# Exploring a minibinder for GDP-mannose pyrophosphatase

Our target was GDP-mannose pyrophosphatase from Halopseudomonas.

Target sequence: MKTLYENPWFRVVADNGYHWIEEDGASQGAAVLAIVDQHEALLVEVCRPAQGNRPALEIPRGYAEPGESSIDCACRELLEETGYRATPEQLTRLGRYRPNTAILSSGVDLYLARLTSQDAVGSHDHEVQAVHRVAIEQLLERLLQGELEDGFTLAALAYWQARQQPV

Starting binder: STYERKKRLQAQMAELIREGELSPEKVQEAVEESGLTPEQLESALRRFVAFMRERAKIPLTEEQKQVLREVFGKYIPPEVVEEILRKQ

Backbone model:
């Protein structure tokens, strides 16, 4: 196995003709579908250079600090990106998501967070353009119309909707 | 997030070194832009030095270490900065 390129974010690896990317900390990361007052989801508006800086709505997410569990990462990223404080007891693990198994070794745990408006205790990261409270009905309509592109958001919604199906 | 700001600072410093442009002014600007607390700056510096030694395998020059002492010494106790740089 050979490293072709490395920076503090990731390394590009080659082995026997296969190539992939190993992201630092990403395999212990988290994304959070946060539901406020039982009827609104929290989405962050972000502009990512890799996507041409176009504004996009995503669920809060990020990677673990060294030694940080994914559930603690979930709570920390939620607070930093939205200003909402949650405890682990307010979270339910939905499942795991690997964005691209062919070229990315990383994945995150997906959580559902049950919050109230009282949990809004601070401001959000400056790199987050805005925090939106989106009615669940409206979010599911966008899903129906094929208007959601963020894989973390799609994966969280899929796991969440599956839990609501009768056995 | 704090994680992303710490990583961005590390990446900015690595890029400045690669381009031969690591200066007190540019490092100071990156540190201020990061919005990191002194504790978070210490963590970022430790990870950066470890990255350069262990993964990039590019030893810091004495001139580069002096730039880091000058800037990070404003936020982190000088003896802690020296400990971090000595392990390089």
């Amino acid at each position: 196995m050979k490293t072709l390129y490395e920076n503090p974010w990731f390394r590009v690896v080659a082995d026997n003709g296969y190539h992939w990317i190993e992201e630092d900390g990403a395999s212990q990361g988290a994304a959070v579908l946060a539901i406020v007052d039982q009827h609104e989801a929290l989405l962050v508006e972000v502009c990512r250079p890799a996507q041409g800086n176009r504004p996009a709505l995503e669920i809060p997410r990020g990677y673990a600090e060294p030694g940080e569990s994914s559930i603690d990462c979930a709570c920390r990223e939620l607070l930093e990106e939205t200003g909402y404080r949650a405890t682990p007891e307010q979270l339910t693990r939905l499942g795991r998501y690997r964005p691209n198994t062919a070229i990315l070794s990383s994945g995150v745990d997906l959580y559902l967070a049950r919050l109230t408006s009282q949990d809004a205790v601070g401001s959000h990261d400056h790199e987050v353009q805005a925090v939106h409270r989106v009615a669940i009905e409206q979010l599911l309509e966008r899903l129906l119309q094929g208007e959601l592109e963020d894989g973390f958001t799609l994966a969280a919604l899929a796991y969440w909707q599956a839990r609501q199906q009768p056995v | 997030s704090t994680y992303e700001r710490k990583k961005r600072l590390q990446a900015q410093m690595a890029e400045l070194i690669r381009e031969g442009e690591l200066s007190p002014e540019k490092v100071q600007e990156a540190v201020e832009e990061s919005g990191l607390t002194p504790e978070q700056l210490e963590s970022a510096l430790r990870r950066f030095v470890a990255f350069m030694r262990e993964r990039a395998k590019i030893p810091l020059t004495e001139e580069q270490k002096q730039v880091l002492r000058e800037v990070f010494g404003k936020y982190i106790p000088p003896e802690v900065v020296e400990e971090i740089l000595r392990k390089q």

Every structure and effect described here came from a computer prediction rather than a measurement.

## 1. Binder positions 3, 18 and 55

Glutamine in place of Tyr3, isoleucine in place of Arg18 and serine in place of Arg55 were predicted to reduce affinity compared with the starting design, our current lead. Tyr3 had hydrogen-bonded to the target's Asp24 backbone and rested against its Tyr63, Ala64 and Glu65. Arg55 had formed salt bridges with target Glu6 and Asp24, while Arg18 had no steady partner. Losing those contacts plausibly hurt, but the mutant could not be placed reliably on the target.

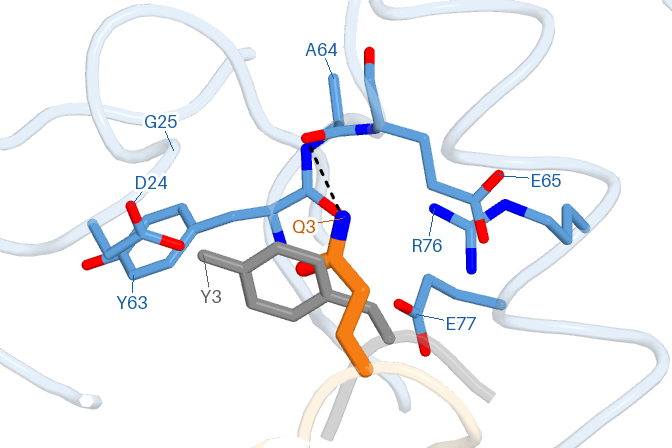
Glutamine in place of Tyr3 near target Asp24 and Tyr63, with the old side chain gray, the new one orange and target residues blue. Throughout, dashed lines are the polar contacts of just the one model drawn; the description keeps to bonds found in a majority of the models.

## 2. Binder position 1

Relative to the current lead, aspartate in place of Ser1 made the modelled interaction weaker. Ser1 had hydrogen-bonded to target Glu77 and, through its backbone, Asp125. The new contacts were uncertain, but these acidic neighbours probably repelled an added negative charge.

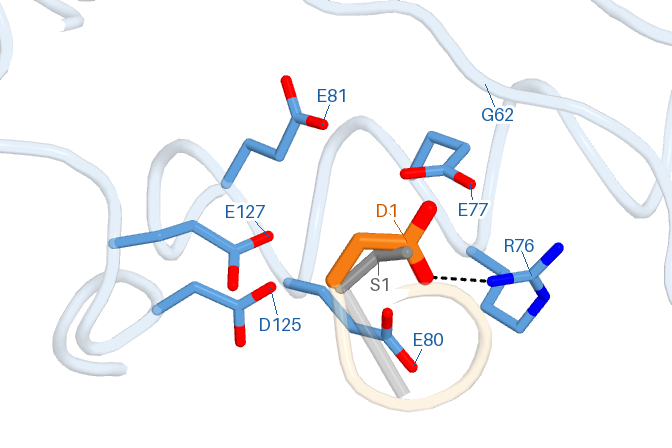
Aspartate in place of Ser1, near target Glu77 and Asp125.

## 3. Binder positions 4 and 51

The binder was next modified with methionine in place of Glu4 and glycine in place of Phe51, and its predicted affinity fell. Glu4 had touched target Trp9, and Phe51 had covered target Glu6, Asn7 and Pro8. Glycine has no side chain to fill that space, a plausible cost, although no dependable complex emerged to show it.

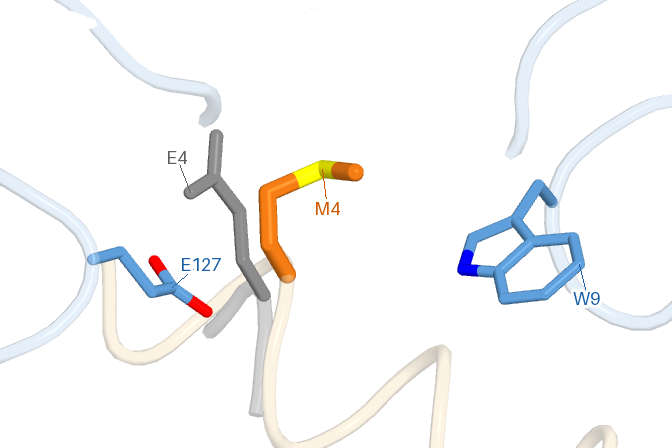
Methionine in place of Glu4, near target Trp9 and Glu127.

## 4. Binder positions 7, 8 and 55

Given asparagine in place of Lys7, tyrosine in place of Arg8 and asparagine in place of Arg55, the binder was expected to bind worse. Lys7 and Arg55 had both paired with target Asp24, whereas Arg8 only grazed target Trp9. The mutant's placement was unresolved, but losing positive charges from an acidic interface may explain the result.

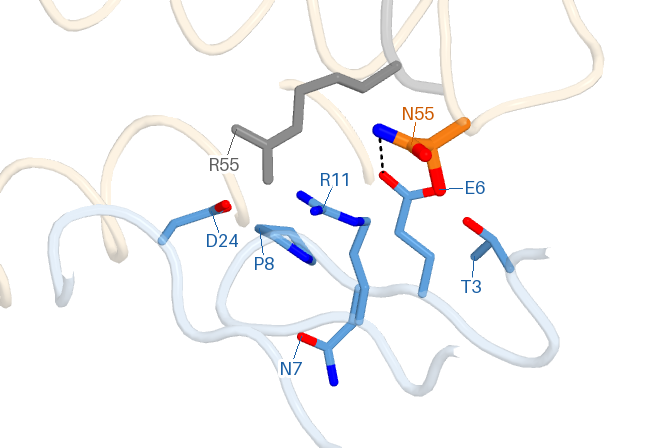
Asparagine in place of Arg55, near target Glu6 and Asp24.

## 5. Binder positions 3, 5 and 14

Introducing tryptophan in place of Tyr3, lysine in place of Arg5 and lysine in place of Ala14 decreased the computed affinity. Besides Tyr3's contacts, this put at stake Arg5's salt bridge to target Asp125 and Ala14's fit against target Pro8. Extra bulk may have interfered, but the uncertain structure singled out no change.

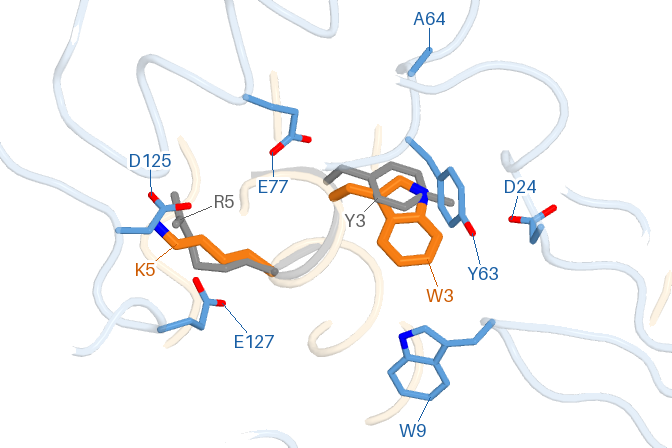
Tryptophan in place of Tyr3 and lysine in place of Arg5, near target Tyr63 and Asp125.

## 6. Binder positions 51 and 55

When the binder took on threonine in place of Phe51 and lysine in place of Arg55, the predicted result was weaker binding. Both original residues had leaned on target Glu6. The new arrangement was unclear, but since lysine kept the charge, side-chain size and shape probably mattered here too.

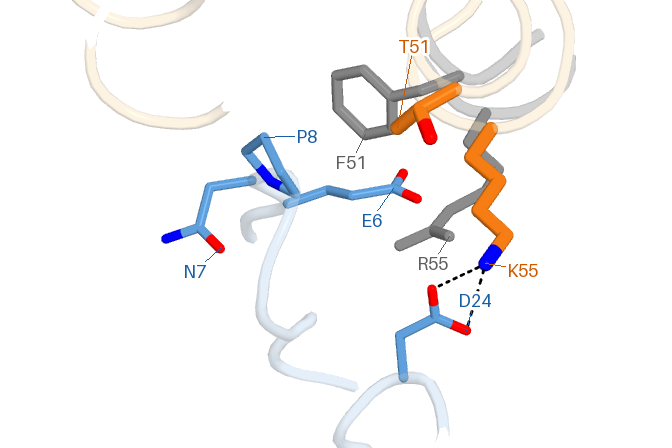
Threonine in place of Phe51 and lysine in place of Arg55, near target Glu6, Pro8 and Asp24.

## 7. Binder positions 11 and 47

Phenylalanine in place of Ala11 and lysine in place of Arg47, compared with the current lead, were predicted to reduce affinity. Ala11 had sat against target Pro8, while Arg47 had paired with target Asp24 and touched Pro66. A large ring might have crowded Pro8, though the model offered no trustworthy geometry.

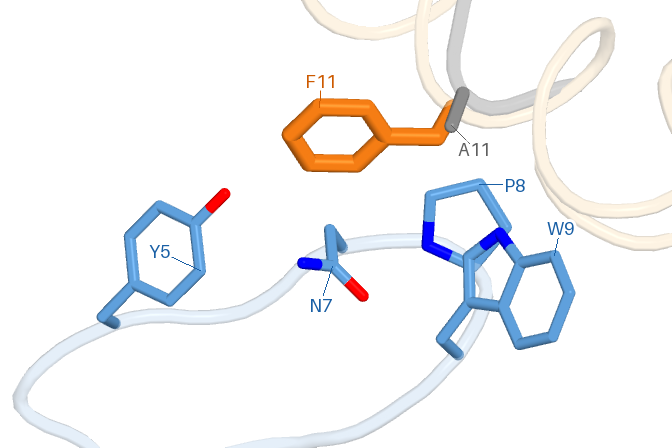
Phenylalanine in place of Ala11, near target Pro8 and Trp9.

## 8. Binder positions 3 and 4

Relative to the current lead, still the starting design, glutamate in place of Tyr3 and proline in place of Glu4 weakened the predicted interaction. It was unclear whether the old contacts with target Tyr63 and Trp9 survived. Glutamate may have been repelled by target Asp24 and Glu65, and proline may have disturbed the binder's first helix.

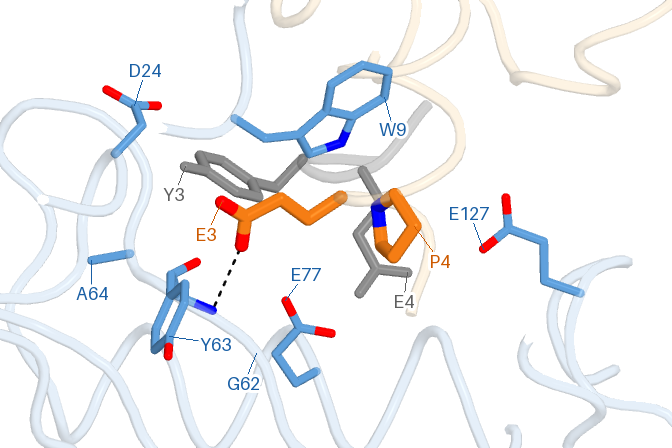
Glutamate in place of Tyr3 and proline in place of Glu4, near target Trp9, Asp24 and Tyr63.

## 9. Binder position 35

The next change was tryptophan in place of Gly35, and predicted affinity rose. This loop glycine had made no lasting contact with the target. Tryptophan lay against target His126 and hydrogen-bonded to it, so its large ring apparently extended the interface. This mutant became the current lead.

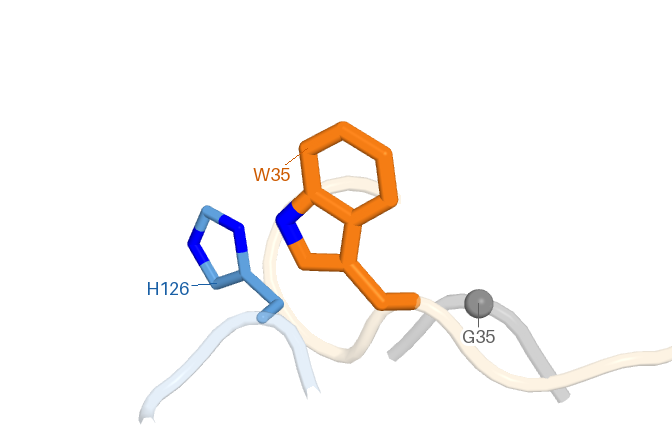
Tryptophan in place of Gly35, beside target His126.

## 10. Binder positions 4, 5 and 6

Given arginine in place of Glu4, glutamate in place of Arg5 and arginine in place of Lys6, the binder was expected to bind worse. Arg4 gained salt bridges to target Glu81 and Glu127, and Arg6 kept the one to Glu65. But position 5 lost its bridges to target Asp125 and Glu127 and now faced Glu127 with a like charge, while binder Arg47 lost its bridge to target Glu65. Those costs seemingly outweighed the gains.

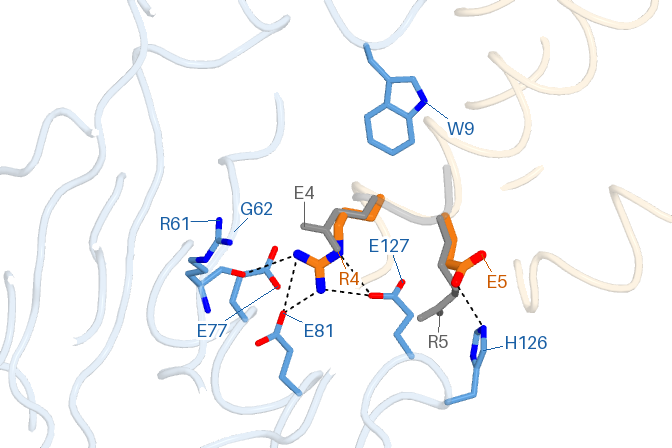
Arginine in place of Glu4 and glutamate in place of Arg5, near target Glu81, His126 and Glu127.

## 11. Binder positions 4, 11 and 55

Introducing tyrosine in place of Glu4, methionine in place of Ala11 and tyrosine in place of Arg55 sharply decreased predicted affinity. The original residues had met target Trp9, Pro8 and Glu6, respectively, and the mutant found no convincing position. Crowding at Pro8 and losing the Glu6 salt bridge were both possible causes.

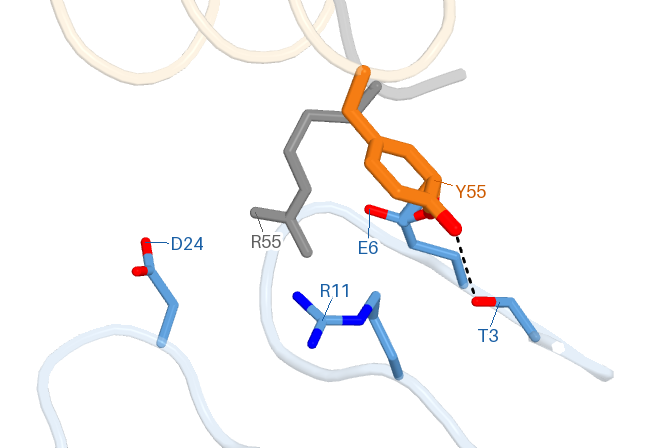
Tyrosine in place of Arg55, near target Glu6, Arg11 and Asp24.

## 12. Binder positions 4 and 47

When the binder took on arginine in place of Glu4 and glutamine in place of Arg47, the predicted result was improved binding. Position 4 stayed against target Trp9 and shed its like-charge encounter with Glu127, though it now approached the target's positive Arg48. Gln47 hydrogen-bonded to target Glu65, replacing a salt bridge. Relief of acidic repulsion may have helped, but neither change was tested alone. Both joined Trp35 in the current lead.

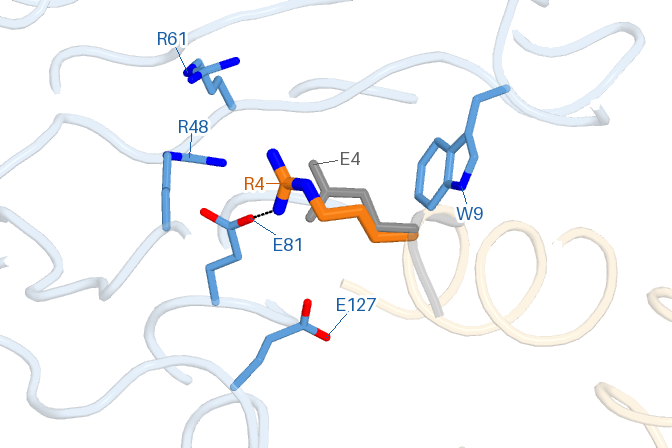
Arginine in place of Glu4, near target Trp9, Arg48 and Glu127.

## 13. Binder position 51

Isoleucine in place of Phe51, compared with the current lead, was predicted to reduce affinity greatly. The ring had spanned target Glu6, Asn7 and Pro8, and without it the binder had no well-defined placement. Isoleucine is also hydrophobic, which suggested that greasiness alone was not enough.

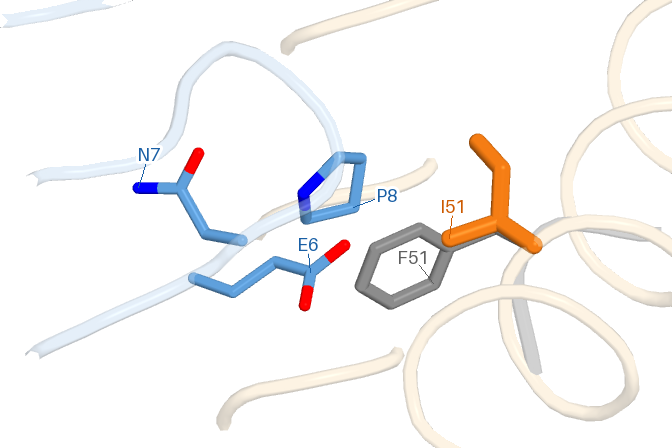
Isoleucine in place of Phe51, near target Glu6, Asn7 and Pro8.

## 14. Binder position 51

Relative to the current lead, tyrosine in place of Phe51 left the modelled interaction about as strong. Tyrosine kept the ring's contacts and added a hydrogen bond to target Glu6. Meanwhile, binder Arg55 traded its Glu6 salt bridge for a hydrogen bond to the target's Asn7 backbone, and binder Lys7 no longer nestled against target Asp24. Gains and losses perhaps cancelled, and Phe51 stayed.

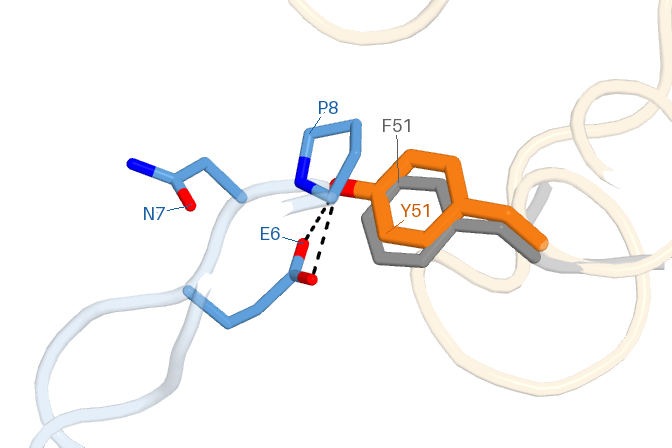
Tyrosine in place of Phe51, near target Glu6, Asn7 and Pro8.

## 15. Binder positions 3, 19 and 64

The binder was modified with arginine in place of Tyr3, aspartate in place of Glu19 and glutamate in place of Gln64, and its computed affinity rose. Arg3 preserved tyrosine's contacts, adding a salt bridge to target Asp24 and a hydrogen bond to the target's Ala64 backbone. Its long stem and positive tip seemed well suited to this acidic patch. The other changes made no steady target contact, though indirect effects remained possible. All three entered the current lead.

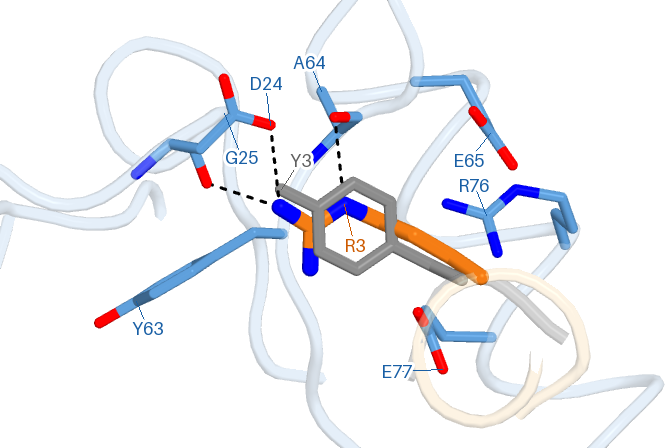
Arginine in place of Tyr3, near target Asp24, Tyr63, Ala64 and Glu65.

## 16. Binder positions 11 and 28

Given threonine in place of Ala11 and glutamate in place of Gln28, the binder was expected to bind far worse. Ala11 had touched target Pro8, whereas Gln28 had no regular partner on the target. The mutant's contacts could not be established. Every enlargement of Ala11 had accompanied a setback, suggesting a tight space, although none was tried alone.

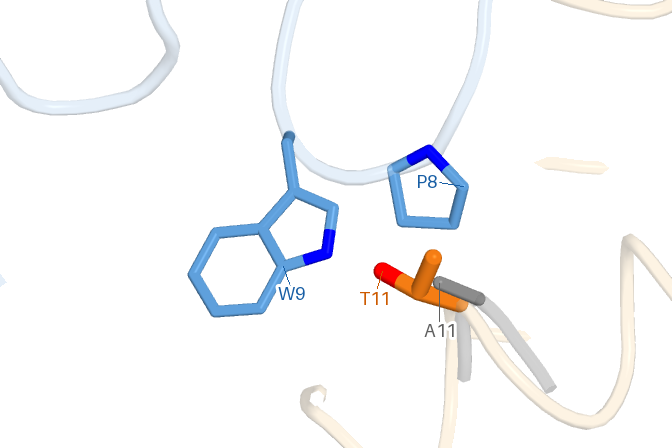
Threonine in place of Ala11, laid onto the earlier design's pose near target Pro8 and Trp9.

## 17. Binder position 51

Introducing leucine in place of Phe51 greatly decreased predicted affinity. Leucine reached target Pro8 but no longer Glu6 or Asn7, and binder Ala14 lost its own contact with Pro8. A flat aromatic ring apparently covered this stretch better than a branched chain could.

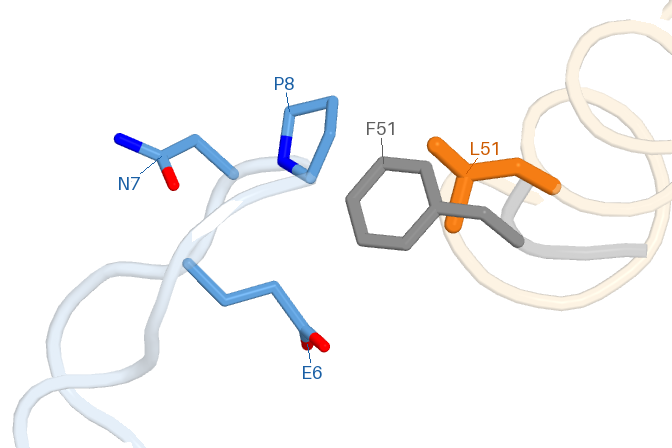
Leucine in place of Phe51, near target Glu6, Asn7 and Pro8.

## What the predictions favored

The best design was mutant 15, predicted to bind far better than the start, with a confidently modelled interface. It carried Arg3, Arg4, Asp19, Trp35, Gln47 and Glu64.

Final binder: STRRRKKRLQAQMAELIRDGELSPEKVQEAVEESWLTPEQLESALRQFVAFMRERAKIPLTEEEKQVLREVFGKYIPPEVVEEILRKQ

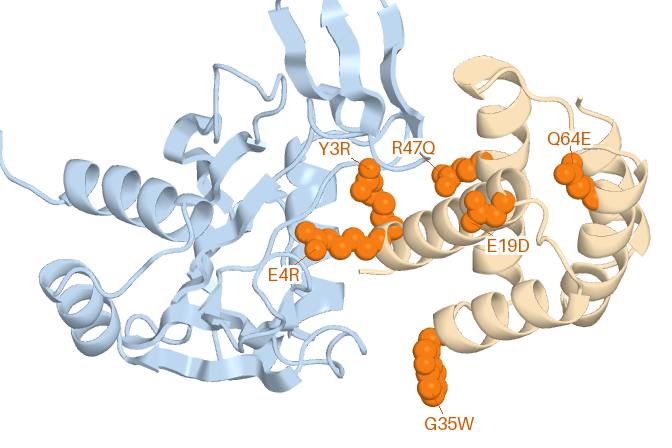
The final complex, with the target pale blue, the binder pale orange and side chains that differ from the start as orange spheres.

So what did this target want? The predictions favored a positively charged first helix facing its acidic surface. Binder Arg3 and Lys7 paired with target Asp24, Arg5 with target Asp125 and Glu127, and Lys6 with target Glu65, while Arg4 lay against target Trp9. Binder Arg55 added salt bridges to target Glu6 and Asp24, and the neutral, polar Ser1, Thr2 and Gln47 supplied hydrogen bonds.

They also favored particular shapes on the binder: small alanines at 11 and 14 against target Pro8, phenylalanine or tyrosine at 51, and tryptophan at 35 reaching target His126. They argued against non-aromatic residues at 51 and an acid at 1. More tentatively, because these changes came in groups, they disfavored acids at 3 or 5, extra bulk at 11 or 14, and replacing Lys7 or Arg55.